Student: One methionine stands out on this target, sitting on a helical surface where several parts of the binder converge. The target is a hemerythrin-like domain-containing protein from Jannaschia, and the binder is a nanobody. These are the two starting sequences.
Target: MTDLSLDTRDSLPEALRALVGGPARPDWASHPEFGPLTQFWLERHMMFRKLLEQIRADATARADGKIAPEAYDRLLMQRGGLFLNELNGHHGIEDQVYFPKMVAAAPQVARAFELLDADHHELHEEIEGFAADANALLRRQAGAAALEARMDKMARFLDRHLTDEEDVVVPVILRVGERHLG
Starting nanobody: QVQLVESGGGSVQAGGSLRLSCAASGRSVSDLDMAWFRQAPGKERENVAVINGVFGLTYYAESVKGRFTISRDNAKNTVYLQMNSLKPEDTAVYYCAADSDFGLGFNDPSYYDYWGQGTQVTVSS

Here is the predicted structure of the unmutated complex.
Amino acid sequence: MTDLSLDTRDSLPEALRALVGGPARPDWASHPEFGPLTQFWLERHMMFRKLLEQIRADATARADGKIAPEAYDRLLMQRGGLFLNELNGHHGIEDQVYFPKMVAAAPQVARAFELLDADHHELHEEIEGFAADANALLRRQAGAAALEARMDKMARFLDRHLTDEEDVVVPVILRVGERHLG
Amino acid sequence: QVQLVESGGGSVQAGGSLRLSCAASGRSVSDLDMAWFRQAPGKERENVAVINGVFGLTYYAESVKGRFTISRDNAKNTVYLQMNSLKPEDTAVYYCAADSDFGLGFNDPSYYDYWGQGTQVTVSS
């Protein structure tokens, strides 16, 4: 049935994909309207995926005893701090600036942006959970297993959300034109 | 820019507790790496604890882990250091510091741009 939550959603719902329309991923880079904004957006999303992969690998190595606890604490402070702050800022700019502009320019796709907004709320809760689990580990109040499980869920949620966001946002940018959004 | 004002220092017997406060102005404490450092006579300034970012990850030097707790109150724009089970070797001037470059040199005093004037903590045996 309708699997709209990040918990259960396997793909962008086909009704929303059809509502958005536009070129598929292989055709984005060659599109005449593909420019610096779209490229920055996609590169930012790849950075979040890669940073989260690194944080997960660090957590697994810590759980396996391959990194000393103090050394891991430094990695988690550095990489976890960067991930949390940059992702929060990225979603803030999307929510406050770009998503409203895109909906204003293409009101017919508003339902797709409602999904993305709901995703941001779900992700924020997971981010708060990650910070709590990270702090419990940093304070020696919990082992690495809880954080590792948190990271696995975060990776699934983040990849689902970022993938579907790209499939909504990029076709809208290509239709509207970057200069009308900037 | 950022101003930091420490309070709460004083004298206490070993095993006692103190709570230090660092009131910040100019920027939100959640937008900064906020840290406590300390300097004992004749020693170099060393990191004690850090709290960073919007979500407040925390770090502690090994010598204070389990005894000290860093926390913050975003509404008061204030960072705290709760110091329990104090030892004579905790005697030092304690400094609040802030840095806007998240995560890079979070425990290194050379990376911090803003400093309070310090507050003396003396732990007698």
Which methionine is it, and what surrounds it?

Tutor: It is Met77 of the target, counting sequentially along each chain as shown. Everything we discuss, poses and outcomes alike, is computed; nothing has been measured, and whether any design really binds is unknown. In the starting model, the binder's Val50, Leu57 and Tyr59, from CDR2, and Phe106, from CDR3, all rest on Met77. Phe55 in CDR2 covers target Leu84, Asn88, His124, Ile127 and Glu128. Around this greasy center lie polar contacts: binder Thr58 with target Asn135 and Arg139, and binder Lys65, in the framework, with target Asp73. This design is the first template.

Student: Take glycine 53 to arginine, phenylalanine 55 to glutamine and leucine 57 to valine, all in CDR2. Might this variant be expected to bind the target more poorly?

Tutor: Yes, much poorer binding is predicted, so the template stays. Phe55 and Leu57 supply broad greasy contact, Leu57 reaching target Met77, Gly80, Leu84 and Ala131, while Gly53 only grazes Asn85. The model finds no reliable placement for the variant, so its new contacts can't be read. Polar glutamine probably suits the greasy patch under position 55 badly, but the three substitutions aren't separated.

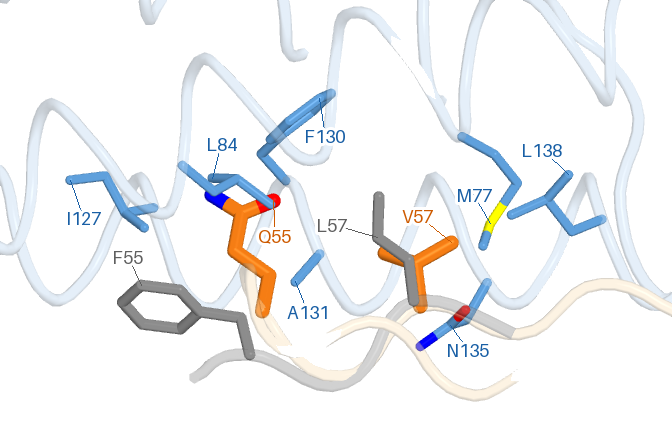
Phenylalanine 55 to glutamine and leucine 57 to valine, laid onto the earlier design's pose, with the old side chains gray, the new ones orange and target residues including Met77, Leu84 and Ile127 blue. Throughout, dashed lines are the polar contacts of just the one model drawn; the text follows the consensus of the predictions, so the two can differ.

Student: Next, asparagine 52 to leucine with tyrosine 59 to methionine, again in CDR2. Is the pair likely to make the binder stickier toward the target?

Tutor: No, it is predicted to be far less sticky, and the template is kept. Tyr59 lies against target Asp73 and Met77, whereas Asn52 makes only slight contact with Met77. Once more the predicted pose is too uncertain to show what replaces them. Methionine lacks tyrosine's aromatic ring and hydroxyl, which may matter beside Asp73, though Leu52 could share the blame.

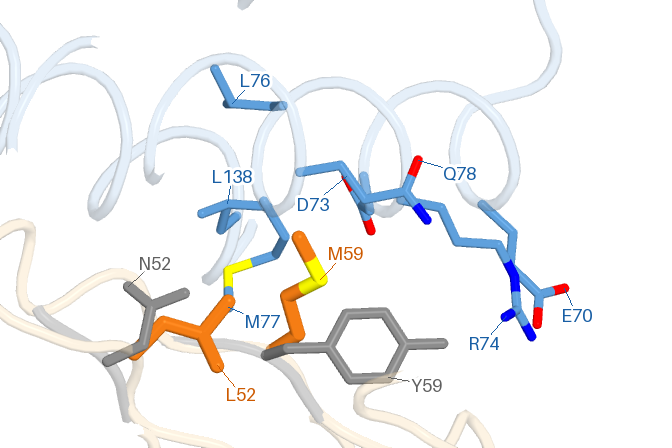
Tyrosine 59 to methionine and asparagine 52 to leucine, laid onto the earlier design's pose, near target Asp73, Met77 and Gln78.

Student: Now leucine 57 to aspartate and threonine 58 to serine. Is that harmful or helpful to the complex with the target?

Tutor: Harmful, by a large margin in the prediction; the template doesn't change. Leu57 sits among target Met77, Gly80, Leu84 and Ala131, and Thr58 hydrogen-bonds to Asn135 and Arg139. The variant has no dependable pose. A charged aspartate is likely a poor fit for the greasy setting of Leu57; the serine's share is unknown.

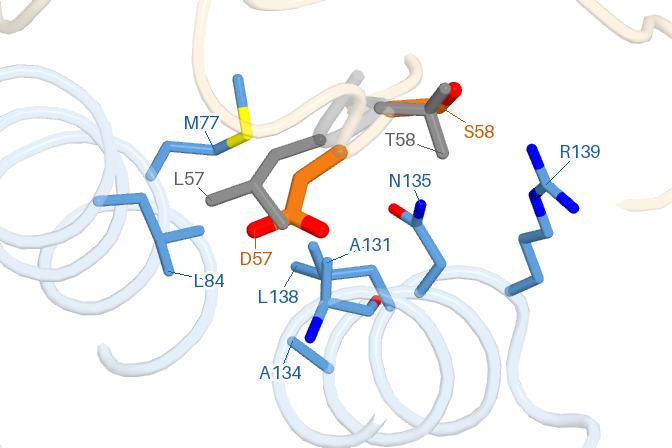
Leucine 57 to aspartate and threonine 58 to serine, laid onto the earlier design's pose, near target Met77, Leu84, Asn135 and Arg139.

Student: Consider valine 50 to phenylalanine with glycine 53 to asparagine. Does it look like a gain or a loss for binding?

Tutor: Seemingly a loss, and a large one as modelled, so the template holds. This time there is a pose to read. Phe50 still rests on target Met77, and Asn53 grazes Asn85 much as Gly53 did. The differences are next door: Leu57 loses Gly80 and Tyr59 loses Asp73. The bulkier phenylalanine may be crowding its neighbors.

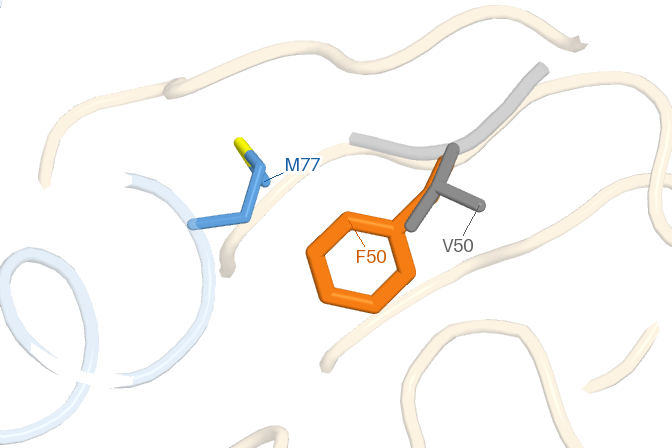
Valine 50 to phenylalanine, beside target Met77.

Student: Then phenylalanine 55 to isoleucine, together with phenylalanine 102 to glycine in CDR3. Does this reduce binding to the target?

Tutor: Yes, it is predicted to reduce it, though less drastically than the designs so far. The template remains. Ile55 keeps target Leu84, Asn88 and Ile127, gives up His124 and Glu128, and gains contact with Asn85, including a hydrogen bond from its own backbone. At position 102, Phe had rested on Asn85, and Gly touches nothing steadily. Losing that side chain is a plausible cause, but the pair can't settle it.

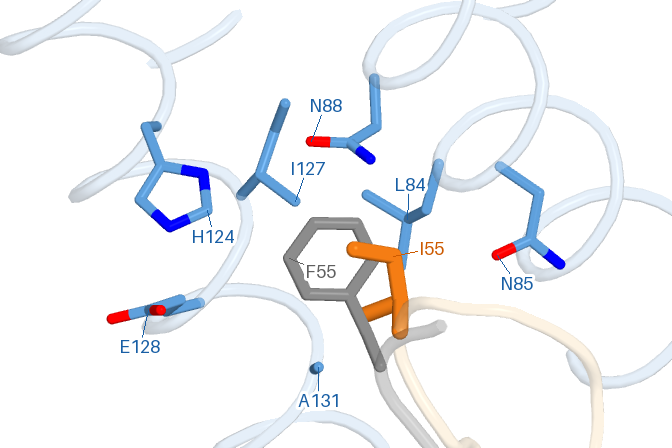
Phenylalanine 55 to isoleucine, near target Leu84, Asn85, Asn88 and Ile127.

Student: What about threonine 58 to methionine with serine 110 to glutamate, the latter in CDR3? Might this variant be expected to bind the target more poorly?

Tutor: No; it is predicted to bind better, and both substitutions carry forward into a new template. Met58 keeps the backbone hydrogen bond to target Asn135 and lies against that residue, although Thr58's bond to Arg139 is gone. Residue 110 has no steady target contact before or after. Elsewhere, binder Glu62 now forms a salt bridge with target Arg140, and Lys65 rests on Arg140 too. Those framework contacts may help, but which substitution deserves credit is open.

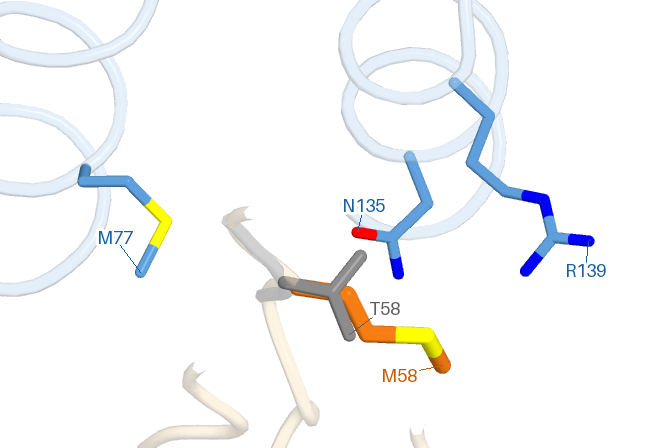
Threonine 58 to methionine, near target Met77, Asn135 and Arg139.

Student: On that template, put phenylalanine 102 to leucine and leucine 104 to valine, both in CDR3. Is the binder likely to become stickier toward the target?

Tutor: No, its predicted stickiness is about unchanged, and the template stays. Leu102 still covers target Asn85. Val104 gives up side-chain contact with Gln78 but keeps the hydrogen bond to it, which comes from the binder's backbone. That probably explains the tolerance: a bond made by the backbone can survive a change of side chain.

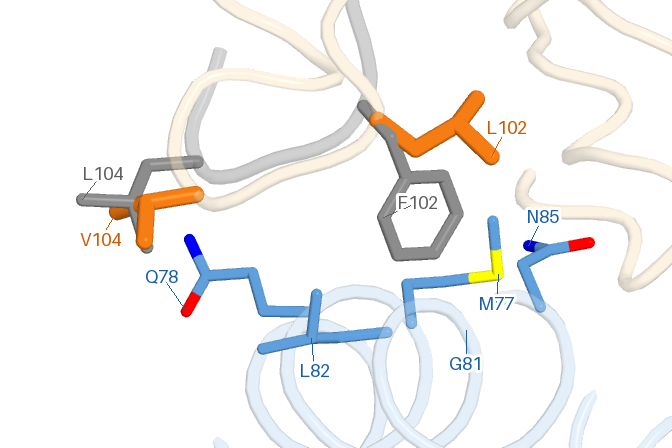
Phenylalanine 102 to leucine and leucine 104 to valine, near target Gln78, Gly81, Leu82 and Asn85.

Student: Try three at once: asparagine 52 to arginine, methionine 58 to tyrosine and phenylalanine 102 to tyrosine. Harmful or helpful to the complex?

Tutor: Harmful, and severely so in the prediction; none is carried forward. Yet the local contacts look richer. Arg52 hydrogen-bonds to the backbone of target Met77, Tyr58 touches Asn135 and bonds to Arg139, and Tyr102 still covers Asn85. The one listed loss is Lys65's contact with Arg140. That seems too little to account for such a drop, so the contacts leave it unexplained.

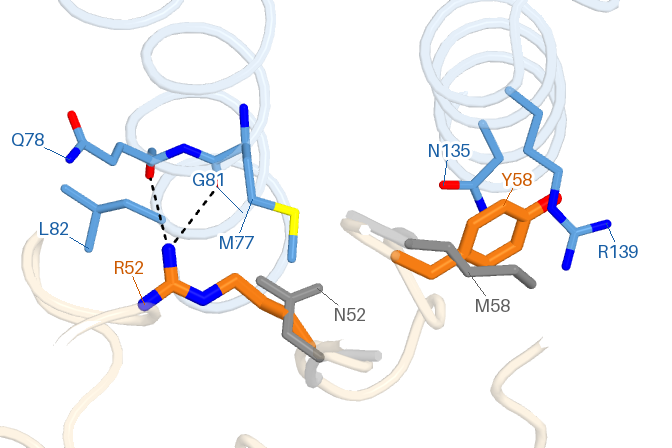
Methionine 58 to tyrosine and asparagine 52 to arginine, near target Met77, Gly81, Asn135 and Arg139.

Student: Leucine 57 to methionine and tyrosine 59 to glutamate come next. Would you call that a gain or a loss?

Tutor: Seemingly a loss, again predicted to be large, so the template is unchanged. Leu57 and Tyr59 both rest on target Met77, and Tyr59 also meets Asp73. No trustworthy pose emerges for the variant. Glutamate would bring negative charge close to the negative Asp73, a likely source of repulsion, but Met57 isn't cleared by that.

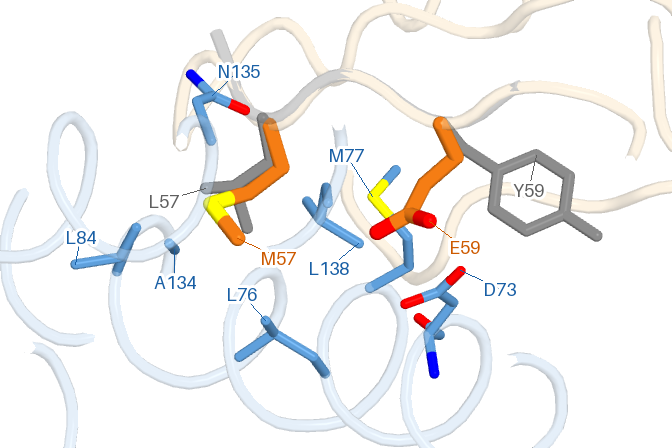
Leucine 57 to methionine and tyrosine 59 to glutamate, laid onto the earlier design's pose, near target Asp73, Met77 and Leu84.

Student: Phenylalanine 55 to isoleucine returns, now with glycine 53 to lysine and asparagine 107 to aspartate in CDR3. Does this reduce binding?

Tutor: No, it is predicted to increase it, and all three substitutions enter the template. Asp107 forms a salt bridge with target Arg74, which Asn107 only brushed; opposite charges make that a sensible match. Lys53 and Ile55 each make a backbone hydrogen bond to Asn85. There are costs: residue 55 keeps Leu84 but loses Asn88, His124, Ile127 and Glu128, Leu57 leaves Leu84, and Phe102 leaves Asn85. The three gains can't be ranked.

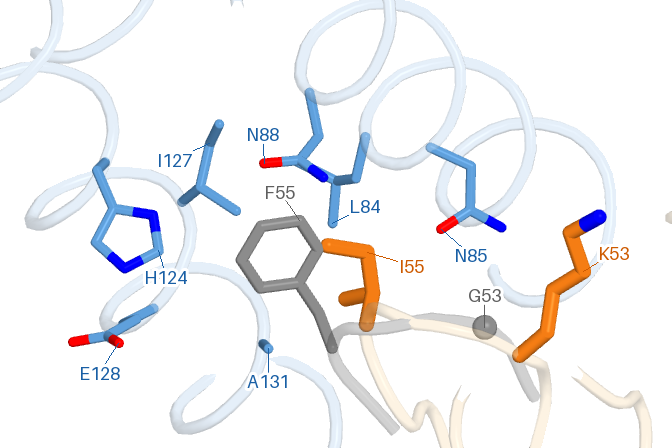
Phenylalanine 55 to isoleucine and glycine 53 to lysine, near target Leu84, Asn85, Asn88 and Ile127.

Student: With that template, combine valine 54 to isoleucine, aspartate 99 to valine and glycine 105 to proline. Might the variant bind more poorly?

Tutor: No; predicted binding is similar, and the template stays. Ile54 grazes target Asn85 and Asn88 just as Val54 did, residue 99 touches nothing steadily either way, and Pro105 only skims Arg74 and Gln78. Asn52 gains contact with Met77 while Leu104 loses its backbone bond to Gln78. Those shifts may offset each other.

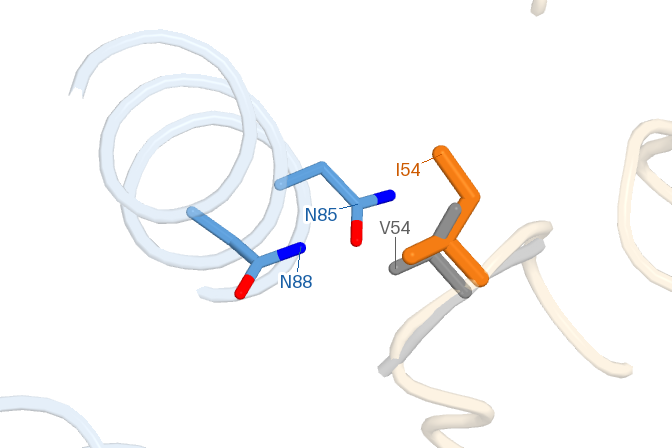
Valine 54 to isoleucine, near target Asn85 and Asn88.

Student: Keep valine 54 to isoleucine, but pair it with phenylalanine 102 to leucine. Is that likely to be stickier toward the target?

Tutor: No, stickiness is predicted to be about the same, so the template is retained. Ile54 again changes little. In this template Phe102 rests on target Gly81 and Leu82, and Leu102 loses that contact, while Asn52 gains Met77. The Phe102 contact therefore appears to contribute only modestly here.

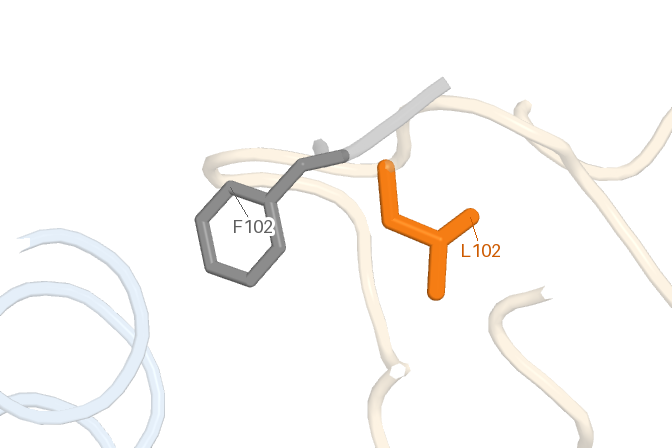
Phenylalanine 102 to leucine, with the old binder laid onto the new pose and no target residue close enough to be drawn.

Student: Leucine 57 to phenylalanine with phenylalanine 102 to arginine: harmful or helpful?

Tutor: Harmful, with a large predicted drop, and the template remains. Leu57 now rests on target Met77 and Ala131, and Phe102 on Gly81 and Leu82. The variant's pose is too unsure to interpret. Phenylalanine may be too large for leucine's place, but Arg102 is an equally open suspect.

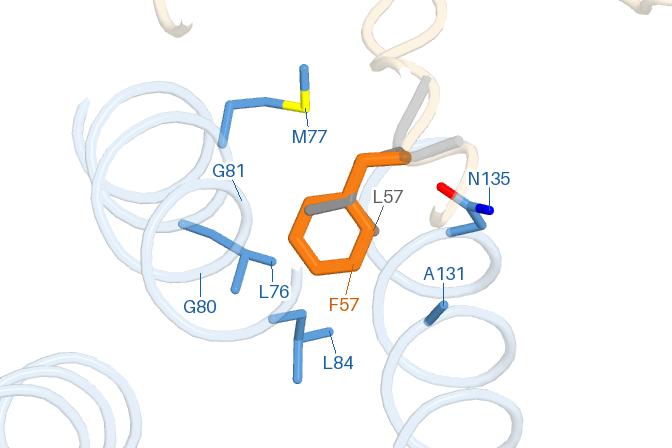
Leucine 57 to phenylalanine, near target Met77, Gly80, Leu84 and Ala131.

Student: Now isoleucine 55 to tyrosine and tyrosine 59 to arginine. Gain or loss?

Tutor: Seemingly a loss, and a large one by prediction; the template is kept. Tyr55 reaches target Leu84, Asn88 and Ile127 but gives up Asn85 and the backbone bond there. Arg59 gains a salt bridge with Glu70 and keeps Met77, yet loses Asp73. Lys65 also leaves Arg140. The new salt bridge evidently doesn't make up for the rest in the model.

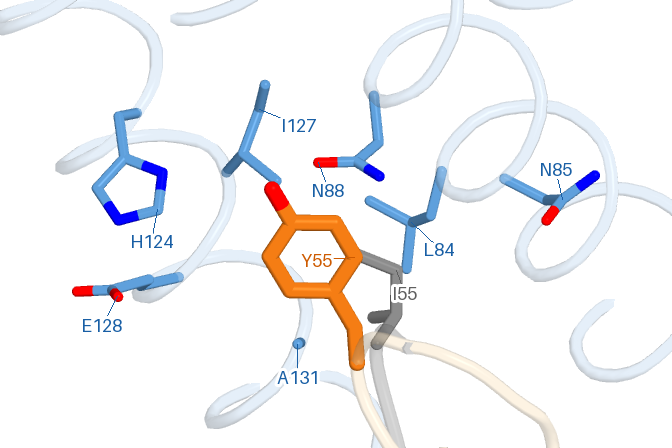
Isoleucine 55 to tyrosine, near target Leu84, Asn85, Asn88 and Ile127.

Student: Glycine 56 to serine in CDR2, with leucine 104 to asparagine in CDR3. Does this reduce binding?

Tutor: No, predicted binding holds, and the template stays as it is. Ser56 keeps the backbone hydrogen bond to target Asn135, and Asn104 keeps the one to Gln78, losing only side-chain contact. As with Val104, the backbone probably does the important work.

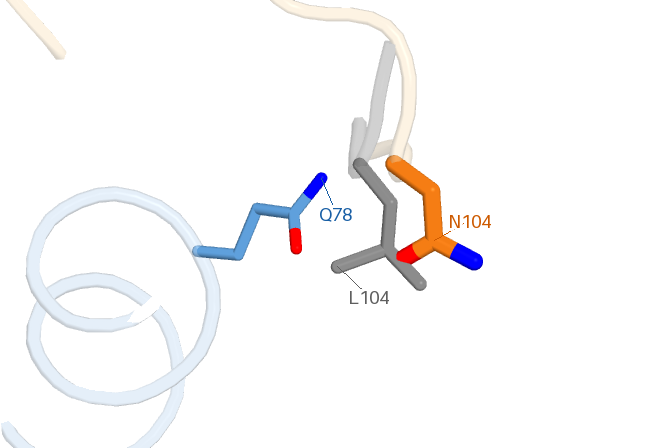
Leucine 104 to asparagine, near target Gln78.

Student: Tyrosine 59 to isoleucine, with leucine 104 to valine. Is poorer binding expected?

Tutor: Yes, much poorer binding is predicted, so neither is adopted. Ile59 still touches target Asp73 and Met77, and Val104 keeps its backbone bond to Gln78. Lys65 loses Arg140. Since Val104 was tolerated on an earlier template, suspicion falls on position 59, where isoleucine lacks tyrosine's ring and hydroxyl. That is a lean, not proof.

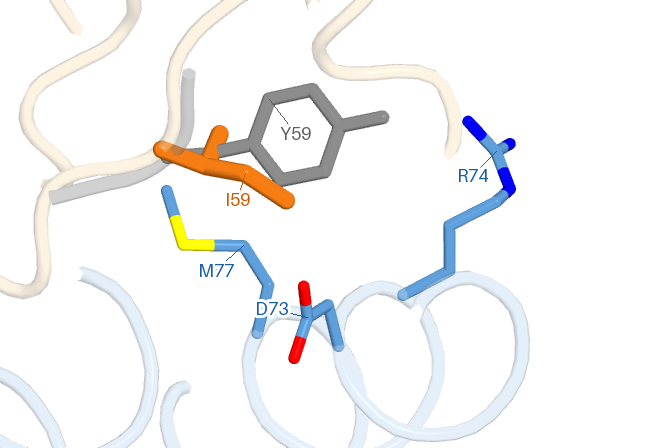
Tyrosine 59 to isoleucine, near target Asp73, Arg74 and Met77.

Student: Finally, isoleucine 55 to tyrosine with phenylalanine 106 to leucine in CDR3. Stickier?

Tutor: No, it is predicted to be far less sticky, and the template stands. Tyr55 again trades target Asn85 for Asn88 and Ile127. Leu106 keeps Arg74 and Met77 but loses Gln78. Tyrosine's size and polarity may suit position 55 poorly, though Leu106 could contribute.

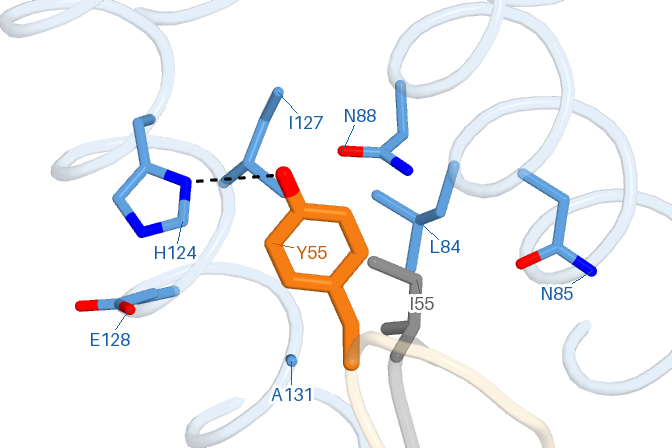
Isoleucine 55 to tyrosine, near target Leu84, Asn85, Asn88 and Ile127.

Student: So which design is best overall?

Tutor: The one carrying Lys53, Ile55, Met58, Asp107 and Glu110, which is predicted to bind better than the starting nanobody.
Best design: QVQLVESGGGSVQAGGSLRLSCAASGRSVSDLDMAWFRQAPGKERENVAVINKVIGLMYYAESVKGRFTISRDNAKNTVYLQMNSLKPEDTAVYYCAADSDFGLGFDDPEYYDYWGQGTQVTVSS

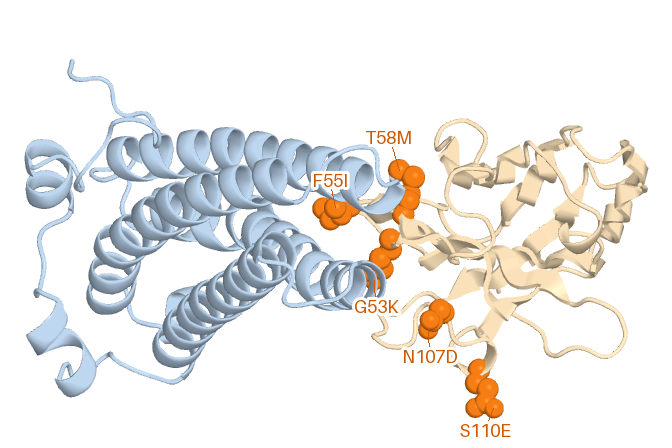
The whole final complex, with the target pale blue, the binder pale orange and the side chains that differ from the start shown as orange spheres.

Student: What does this target want from a binder?

Tutor: The predictions favor a compact greasy center on Met77, ringed by well-placed polar and charged contacts. Leucine is the safest choice at 57: valine, aspartate, methionine and phenylalanine all appear in designs that fall badly, though never alone. Tyrosine at 59 has a similar record against methionine, glutamate, arginine and isoleucine. Val50 and Phe106 also serve Met77, but each is tested only once, in a pair.

Position 55 favors a greasy side chain, phenylalanine or isoleucine; glutamine and tyrosine appear only in losing designs. At 58, methionine belongs to a winning pair, while serine and tyrosine sit in losing combinations. At the edges, match charge: Asp107 with target Arg74, Lys65 with Asp73, and Glu62 with Arg140.

Some positions are forgiving. Residue 104 accepts valine or asparagine in designs that hold steady, probably because its backbone makes the key bond; Ser56 and Ile54 are tolerated too. Leucine at 102 is also tolerated, but glycine, tyrosine and arginine there all come with losses.

Avoid adding negative charge beside Asp73 and Glu70, or polar groups in the greasy center. And don't just count contacts: the design with Arg52, Tyr58 and Tyr102 gains several and is still predicted to be much worse.